Substitutions in a minibinder against Verrucomicrobiota ferritin

Target, ferritin from Verrucomicrobiota: MKITKKVSDLLNEQFYNELYAAHIYFAMSAALRHSPYQGMSKWMHIQAKEEIEHAMKIYEYLIERGVEFKTDSIKKPECDSCGSPLDMFKAAYAHEQKVTAQIEKICDAADEDKDRATSDFLAWFVKEQVEEESNTLKFVRGLEYAGDDKNLLIGVDKWAGSRAE

Starting binder: GEHMKKIIEQAEKVIASLEKLIELIEEEAEVKASPDASGAEKAEIRIQVFFQGLDLEEDIEKLEELLAQ

All structures and outcomes here come from computational prediction, not measurement.

How does the starting binder respond to Glu44Lys + Ile47Tyr + Asp55Gln?

Result: Predicted binding is sharply reduced, and the mutant cannot be placed reliably. In the starting design, Glu44 and Asp55 form salt bridges with target Lys158 and Lys138, while Ile47 nestles among target Tyr145, Leu152, Gly155 and Val156. Losing the acids, crowding that hydrophobic patch with tyrosine, or both could be responsible.

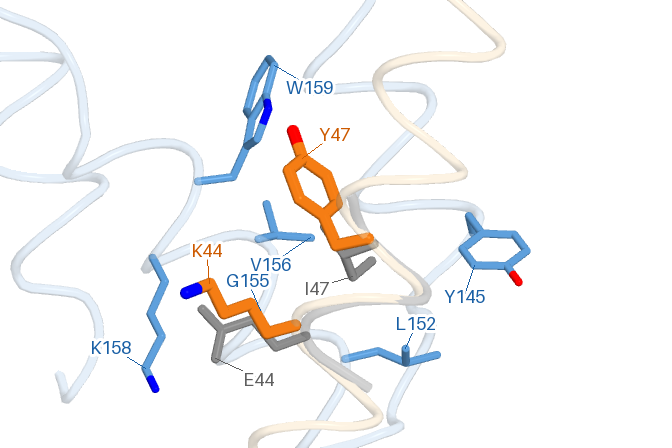
Ile47Tyr + Glu44Lys overlaid on the earlier pose near target Tyr145, Val156 and Lys158, with old side chains gray, new ones orange and target residues blue. In every panel, a dashed line is a polar contact in that particular model; the text counts only contacts that most of the models share.

What does Ala43Asn + Phe50His + Phe51Met do to the starting binder?

Result: The calculation strongly disfavors it and finds no dependable binding mode. Ala43 sits against target Asn151 and Leu152, Phe50 against target Arg141, Gly142 and Tyr145, and Phe51 against target Lys138, Gly142, Val156 and Trp159. Asparagine and histidine may be too polar for their places, though neither is tested alone.

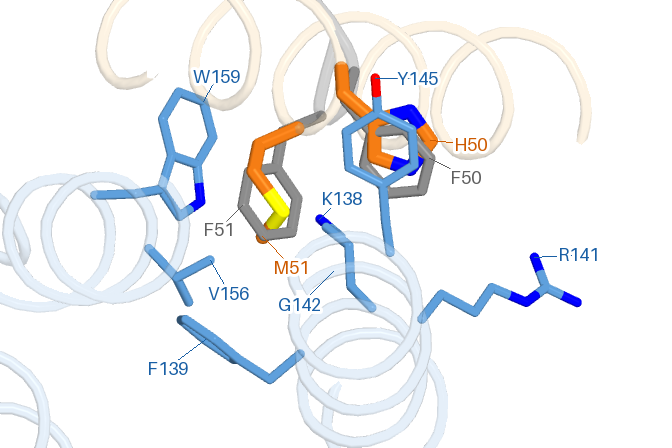
Phe51Met + Phe50His beside target Arg141, Tyr145 and Trp159.

How does Gly39Thr + Ala40Ser + Asp55Tyr compare?

Result: Predicted binding is essentially unchanged, so the starting design remains the current lead. Positions 39 and 40 still only graze target Asn151. Tyr55 gives up the salt bridge but lies against target Lys138 and Trp159, while binder Gln48 reaches target Trp159 and binder Phe51 reaches target Phe139. The added packing may offset the lost charge pair.

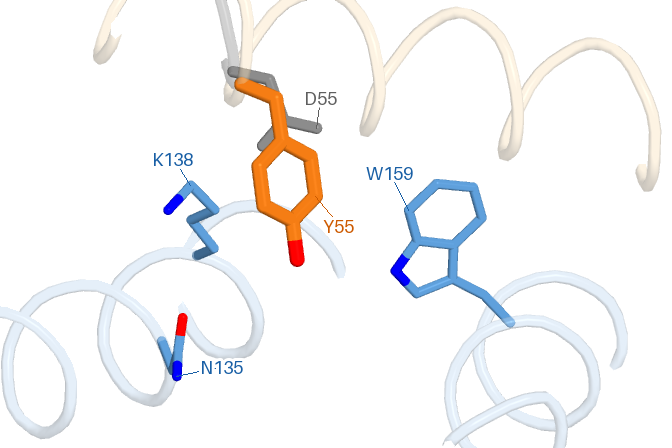
Asp55Tyr with target Asn135, Lys138 and Trp159.

What follows from Glu44Lys + Ile47Val + Phe50Leu?

Result: The mutant underperforms badly in silico, and its placement is uncertain. Valine and leucine are hydrophobic but smaller than the residues they replace, so they may underfill the surface around target Tyr145. Lys44 could also repel target Lys158.

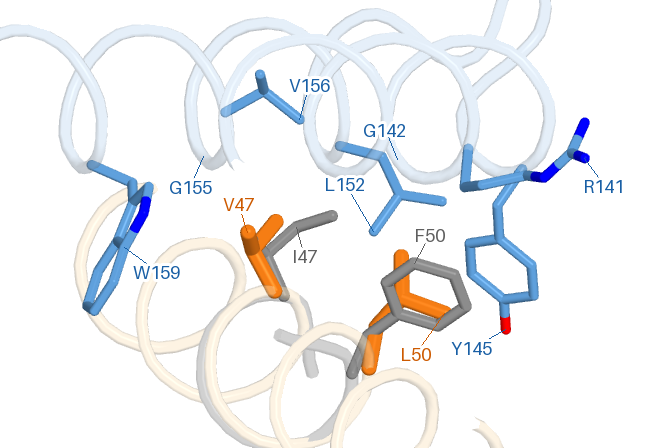
Ile47Val + Phe50Leu near target Gly142, Tyr145 and Leu152.

Where does Ala40Gly + Glu44Ile + Leu54His leave the binder?

Result: It is predicted to bind much worse. Ile44 touches target Lys158 without a salt bridge, and His54, like leucine, rests against target Lys138 and Arg141. Binder Glu58 loses its salt bridge to target Lys138. Histidine may suit the hydrocarbon stems of those basic residues less well, and Gly40 may loosen the binder's second helix, which carries the interface.

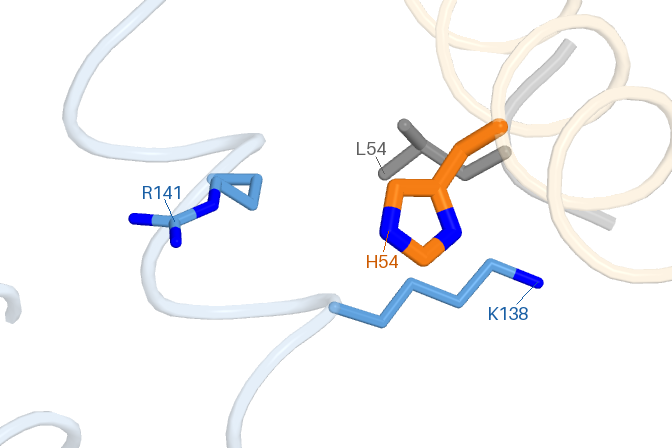
Leu54His beside target Lys138 and Arg141.

What is the effect of Ile47Glu + Leu54Gln + Glu58Leu?

Result: Predicted binding falls steeply, with no trustworthy complex. Two hydrophobic contacts turn polar, and leucine cannot reproduce Glu58's hydrogen bond to target Ser134 or its salt bridge to target Lys138. Burying a charge at 47 is probably especially costly.

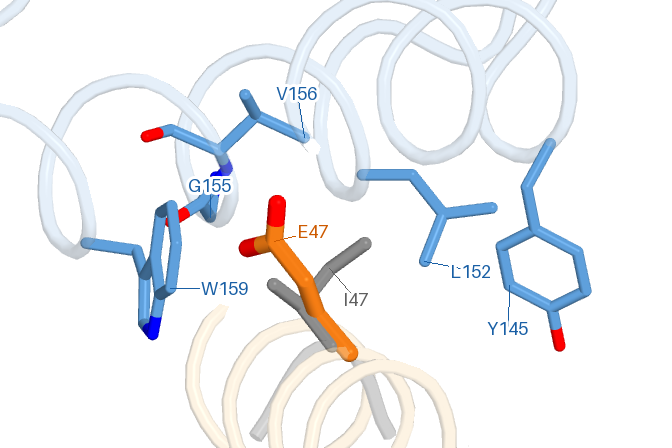
Ile47Glu overlaid on the earlier pose, among target Tyr145, Leu152 and Val156.

How does the calculation treat Ala40Asn + Glu44Gln + Ile47Trp?

Result: It is heavily disfavored, and the model cannot settle on a docking position. Gln44 removes the charge facing target Lys158. Tryptophan is hydrophobic, but may be too bulky where Ile47 fits closely against the target helix at Gly155.

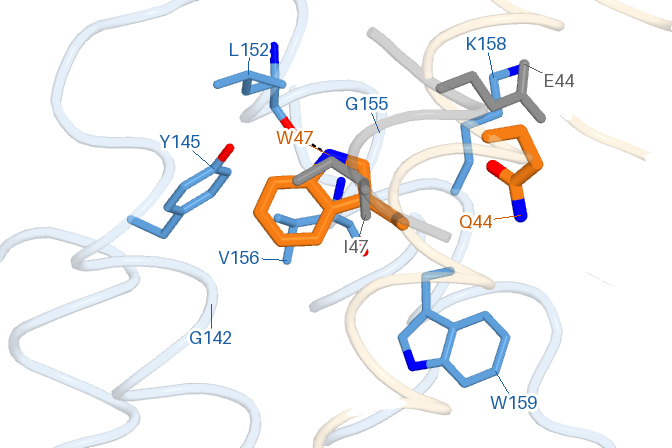
Ile47Trp + Glu44Gln near target Gly155, Val156 and Lys158.

What happens with Gly39Gln + Ala43Tyr + Arg46Trp?

Result: This mutant is predicted to bind far more weakly and has no reliable orientation. Arg46 lies along target Tyr145 and Leu152 and hydrogen bonds to the tyrosine. Large rings there and at neighboring 43 plausibly overcrowd the space around target Leu152.

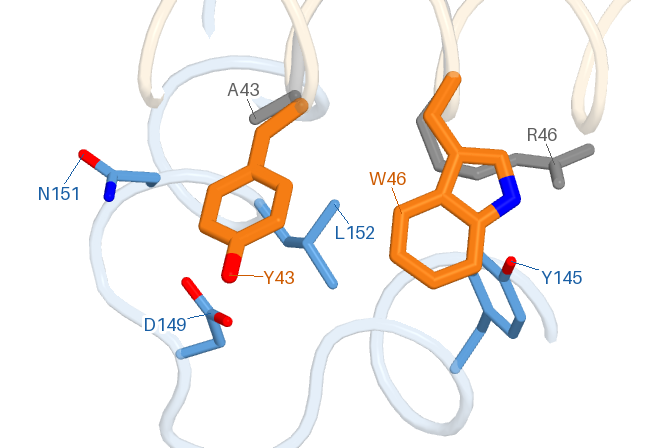
Ala43Tyr + Arg46Trp near target Tyr145, Asn151 and Leu152.

How does Ile22Thr + Arg46Lys + Phe51Met fare?

Result: It underperforms in silico. Lys46 keeps arginine's packing but not its hydrogen bond to target Tyr145. Met51 retains target Lys138, Gly142 and Trp159 but lets go of Val156. Position 22, in the binder's first helix, makes no lasting target contact, so any effect there is probably on the fold.

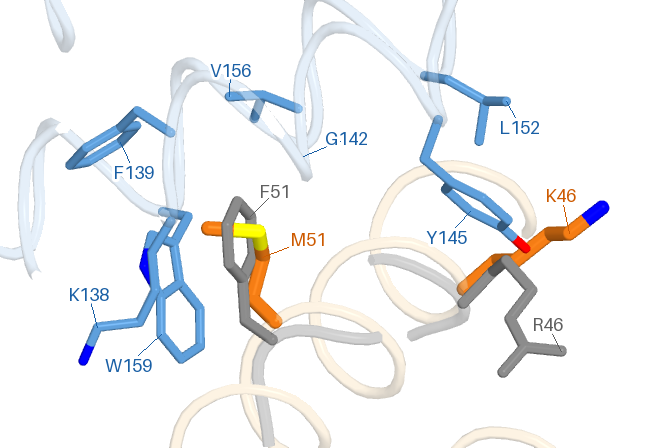
Phe51Met + Arg46Lys with target Tyr145, Val156 and Trp159.

What comes of Ala43Gly + Phe51Met + Asp55Ile?

Result: Predicted binding is improved, and this mutant becomes the current lead. Gly43 only brushes target Asn151, Leu152 and Gly155, while the backbone of binder Ala40 gains a hydrogen bond to target Asn151, perhaps because the helix can approach more closely. Met51 again forgoes target Val156, and Ile55 replaces the salt bridge to target Lys138 with nonpolar contact. The gain belongs to the three together.

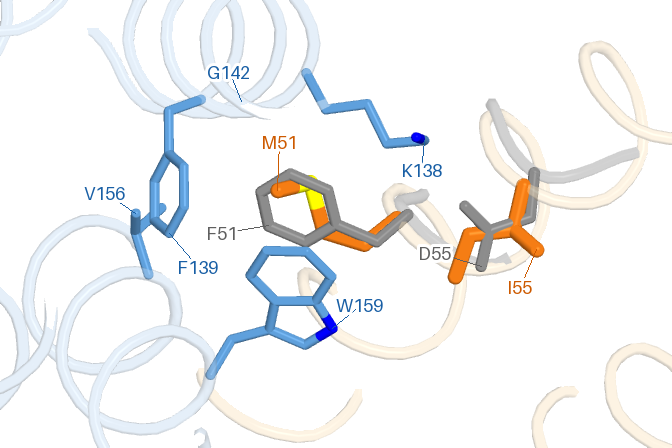
Phe51Met + Asp55Ile beside target Lys138, Val156 and Trp159.

Building on this lead, what does Gly43His + Glu44Trp + Arg46Trp do?

Result: The calculation strongly disfavors it and yields no credible arrangement. In the current lead, Glu44 rests against target Lys158 and Arg46 against target Tyr145 and Leu152, now without their earlier polar bonds. Three rings in this stretch, one replacing glycine, may hold the helix off the target.

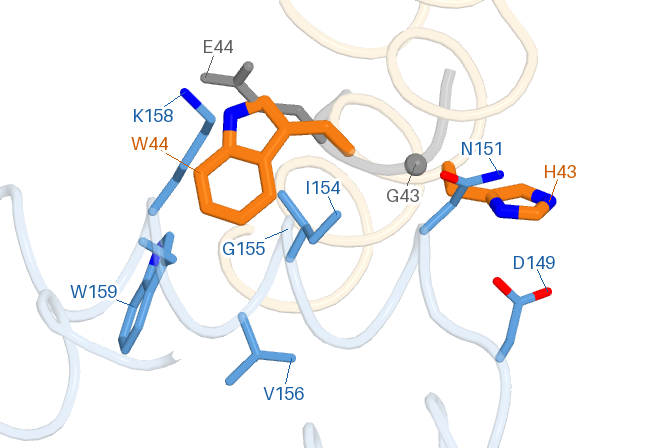
Gly43His + Glu44Trp overlaid on the earlier pose, near target Asn151, Gly155 and Lys158.

How is the lead affected by Ile47Arg + Leu54Met + Glu58Asp?

Result: Predicted binding is greatly reduced, and the binder's position becomes indeterminate. Arginine brings a long, charged side chain to the hydrophobic patch around target Leu152 and Val156, making it the likeliest cause. Met54 stays nonpolar, while Asp58 has less reach toward target Ser134 and Lys138.

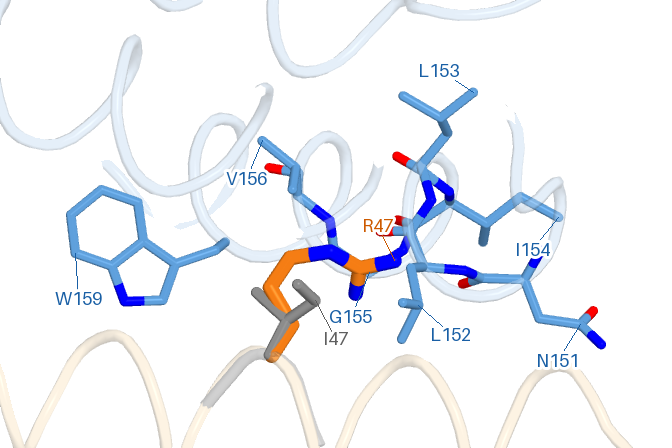
Ile47Arg overlaid on the earlier pose, near target Leu152, Gly155 and Val156.

What is expected of Gly39Gln + Ala40Gly + Ile55Lys?

Result: It is predicted to bind considerably worse. Gln39 and Gly40 only skim target Asn151, and the backbone hydrogen bond from 40 disappears. Lys55 makes scant contact with target Lys138, where isoleucine had rested, consistent with repulsion between like charges.

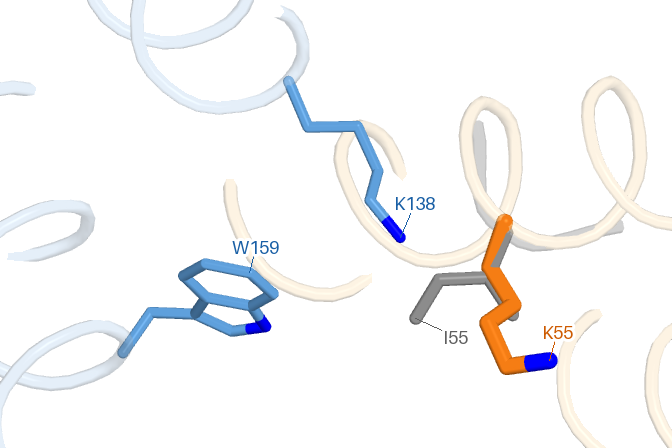
Ile55Lys with target Lys138 and Trp159.

How does Gly39Lys + Arg46Ile + Ile47Phe measure up?

Result: It underperforms by a wide margin in silico. Lys39 remains peripheral, and Ile46 keeps arginine's partners. Phe47, however, leaves target Tyr145 and Leu152 for Gly142 and Trp159, and binder Ala40 loses its hydrogen bond to target Asn151. The ring seems unable to sit where isoleucine does.

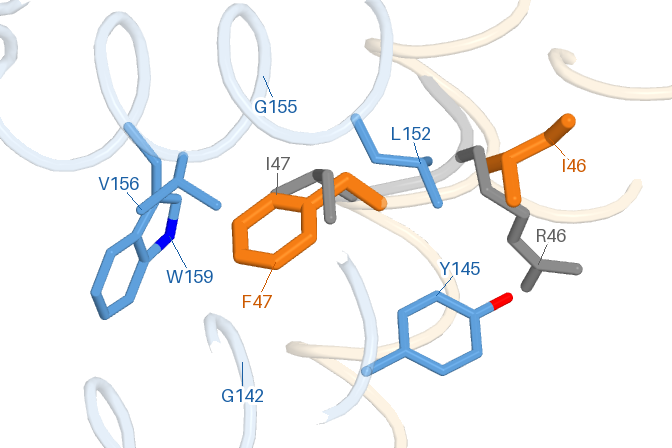
Ile47Phe + Arg46Ile among target Tyr145, Leu152 and Trp159.

What does the model make of Glu44Ser + Phe50Met + Glu58Tyr?

Result: The mutant is strongly disfavored, with no well-defined binding mode. Serine offers target Lys158 little surface, and tyrosine removes the charge paired with target Lys138. Methionine lacks the flat ring that Phe50 lays over target Gly142 and Tyr145, which may matter most.

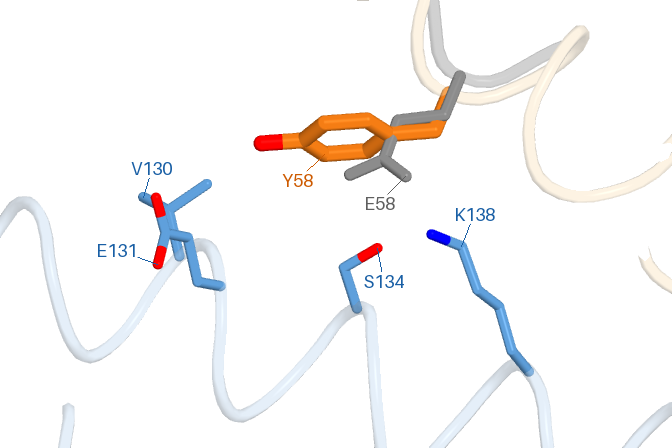
Glu58Tyr near target Ser134 and Lys138.

What changes with Met51Phe + Leu54Met + Glu58Ser?

Result: Predicted binding holds about level, and the current lead stays. Phe51 adds target Phe139 and Val156, Met54 keeps leucine's partners, and binder Gln48 and Ile55 reach target Trp159. Ser58 hydrogen bonds to target Lys138 but gives up the salt bridge and target Ser134, and binder Phe50 loses target Arg141. Gains and losses apparently cancel.

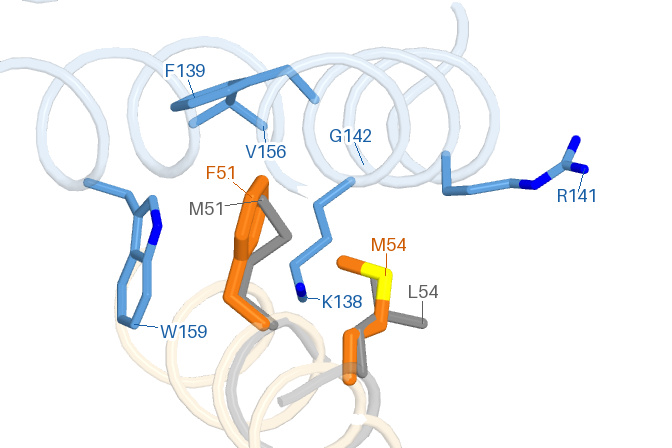
Met51Phe + Leu54Met with target Lys138, Phe139, Arg141 and Trp159.

How does Ala40Ile + Glu44Thr + Gln52Arg perform?

Result: It outperforms the current lead in silico and replaces it. Ile40 trades the backbone hydrogen bond to target Asn151 for hydrophobic contact with target Ile154. Thr44 still lies against target Lys158, so an acid is not required there. Arg52 lightly touches target Trp159, where glutamine had no regular partner, and binder Gln48 and Ile55 settle against that ring. Broader packing probably helps, though no substitution is isolated.

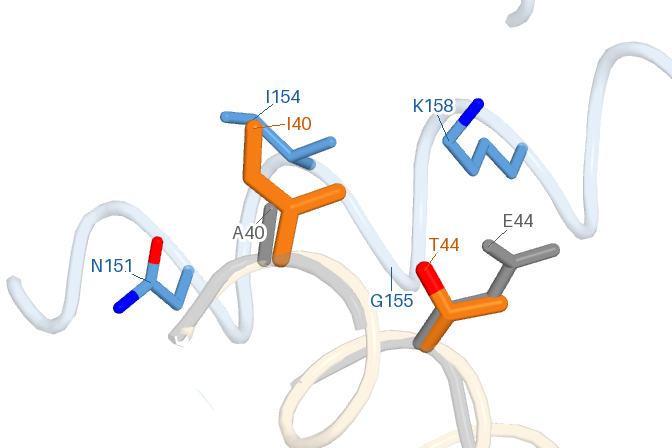
Glu44Thr + Ala40Ile near target Asn151, Ile154 and Lys158.

What does Ala37Ser + Ile60Val + Glu61Gln do to this lead?

Result: Predicted binding is about the same, and the substitutions are not kept. Position 37, in a binder loop, and positions 60 and 61, in the second helix, have no persistent target contact before or after, which fits the lack of effect.

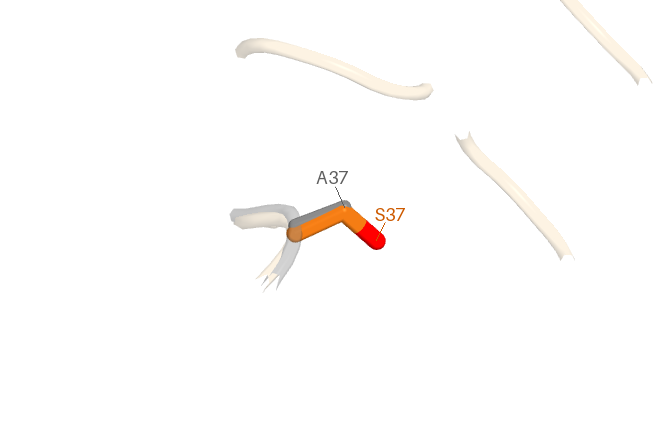
Ala37Ser, with no target residue near enough to draw.

What is the outcome of Phe50Tyr + Met51Ala + Glu58Gln?

Result: The mutant is predicted to bind much worse. Tyr50 keeps its packing and adds a hydrogen bond to the backbone of target Arg141, while Gln58 hydrogen bonds to target Ser134 and Lys138 without a salt bridge. Ala51 loses target Lys138, and although binder Ile47 now reaches target Trp159, binder Gln48 and Ile55 leave it. The new hydrogen bonds do not appear to repay the lost bulk and charge.

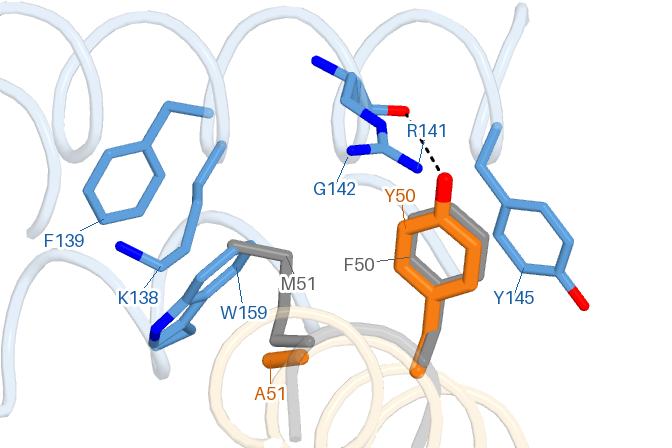
Phe50Tyr + Met51Ala with target Lys138, Arg141, Tyr145 and Trp159.

The best design overall carries Ala43Gly + Phe51Met + Asp55Ile and Ala40Ile + Glu44Thr + Gln52Arg. It is predicted to bind far better than the start, with a confidently modelled interface.

Final binder: GEHMKKIIEQAEKVIASLEKLIELIEEEAEVKASPDASGIEKGTIRIQVFMRGLILEEDIEKLEELLAQ

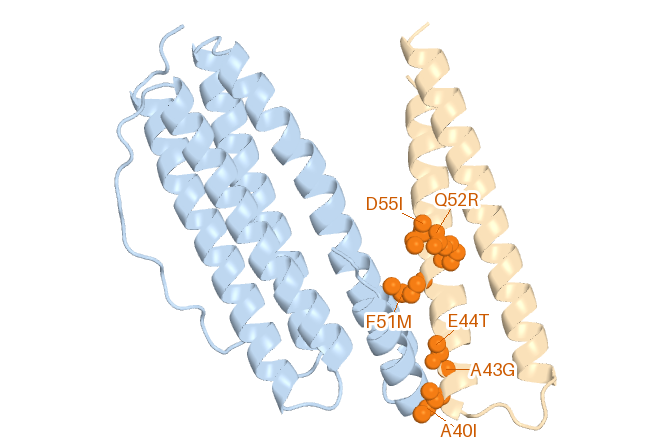
The final complex, with the target pale blue, the binder pale orange and side chains that differ from the start as orange spheres.

The predictions favor one binder helix with a closely fitted hydrophobic face. At its center are Ile47, against target Tyr145, Leu152, Gly155 and Val156, and Phe50, against target Arg141, Gly142 and Tyr145. Every mutant altering either does much worse, though each carries other substitutions too. Methionine or phenylalanine at 51, leucine or methionine at 54 and isoleucine at 55 suit the stretch around target Lys138, and binder Gln48 joins 51 and 55 against target Trp159.

Toward the start of the helix, the calculation favors Ile40 against target Ile154, a tiny residue at 43, Thr44 against target Lys158 and Arg46 along target Tyr145 and Leu152. At the other end, Glu57 and Glu58 pair with target Arg141 and Lys138, although serine at 58 is tolerated in one combination. The starting salt bridges at 44 and 55 are dispensable. The predictions argue against charges or rings at 47, bulky residues at 43, tryptophan at 46, lysine at 44 or 55, glycine at 40 and shrinking 51 to alanine.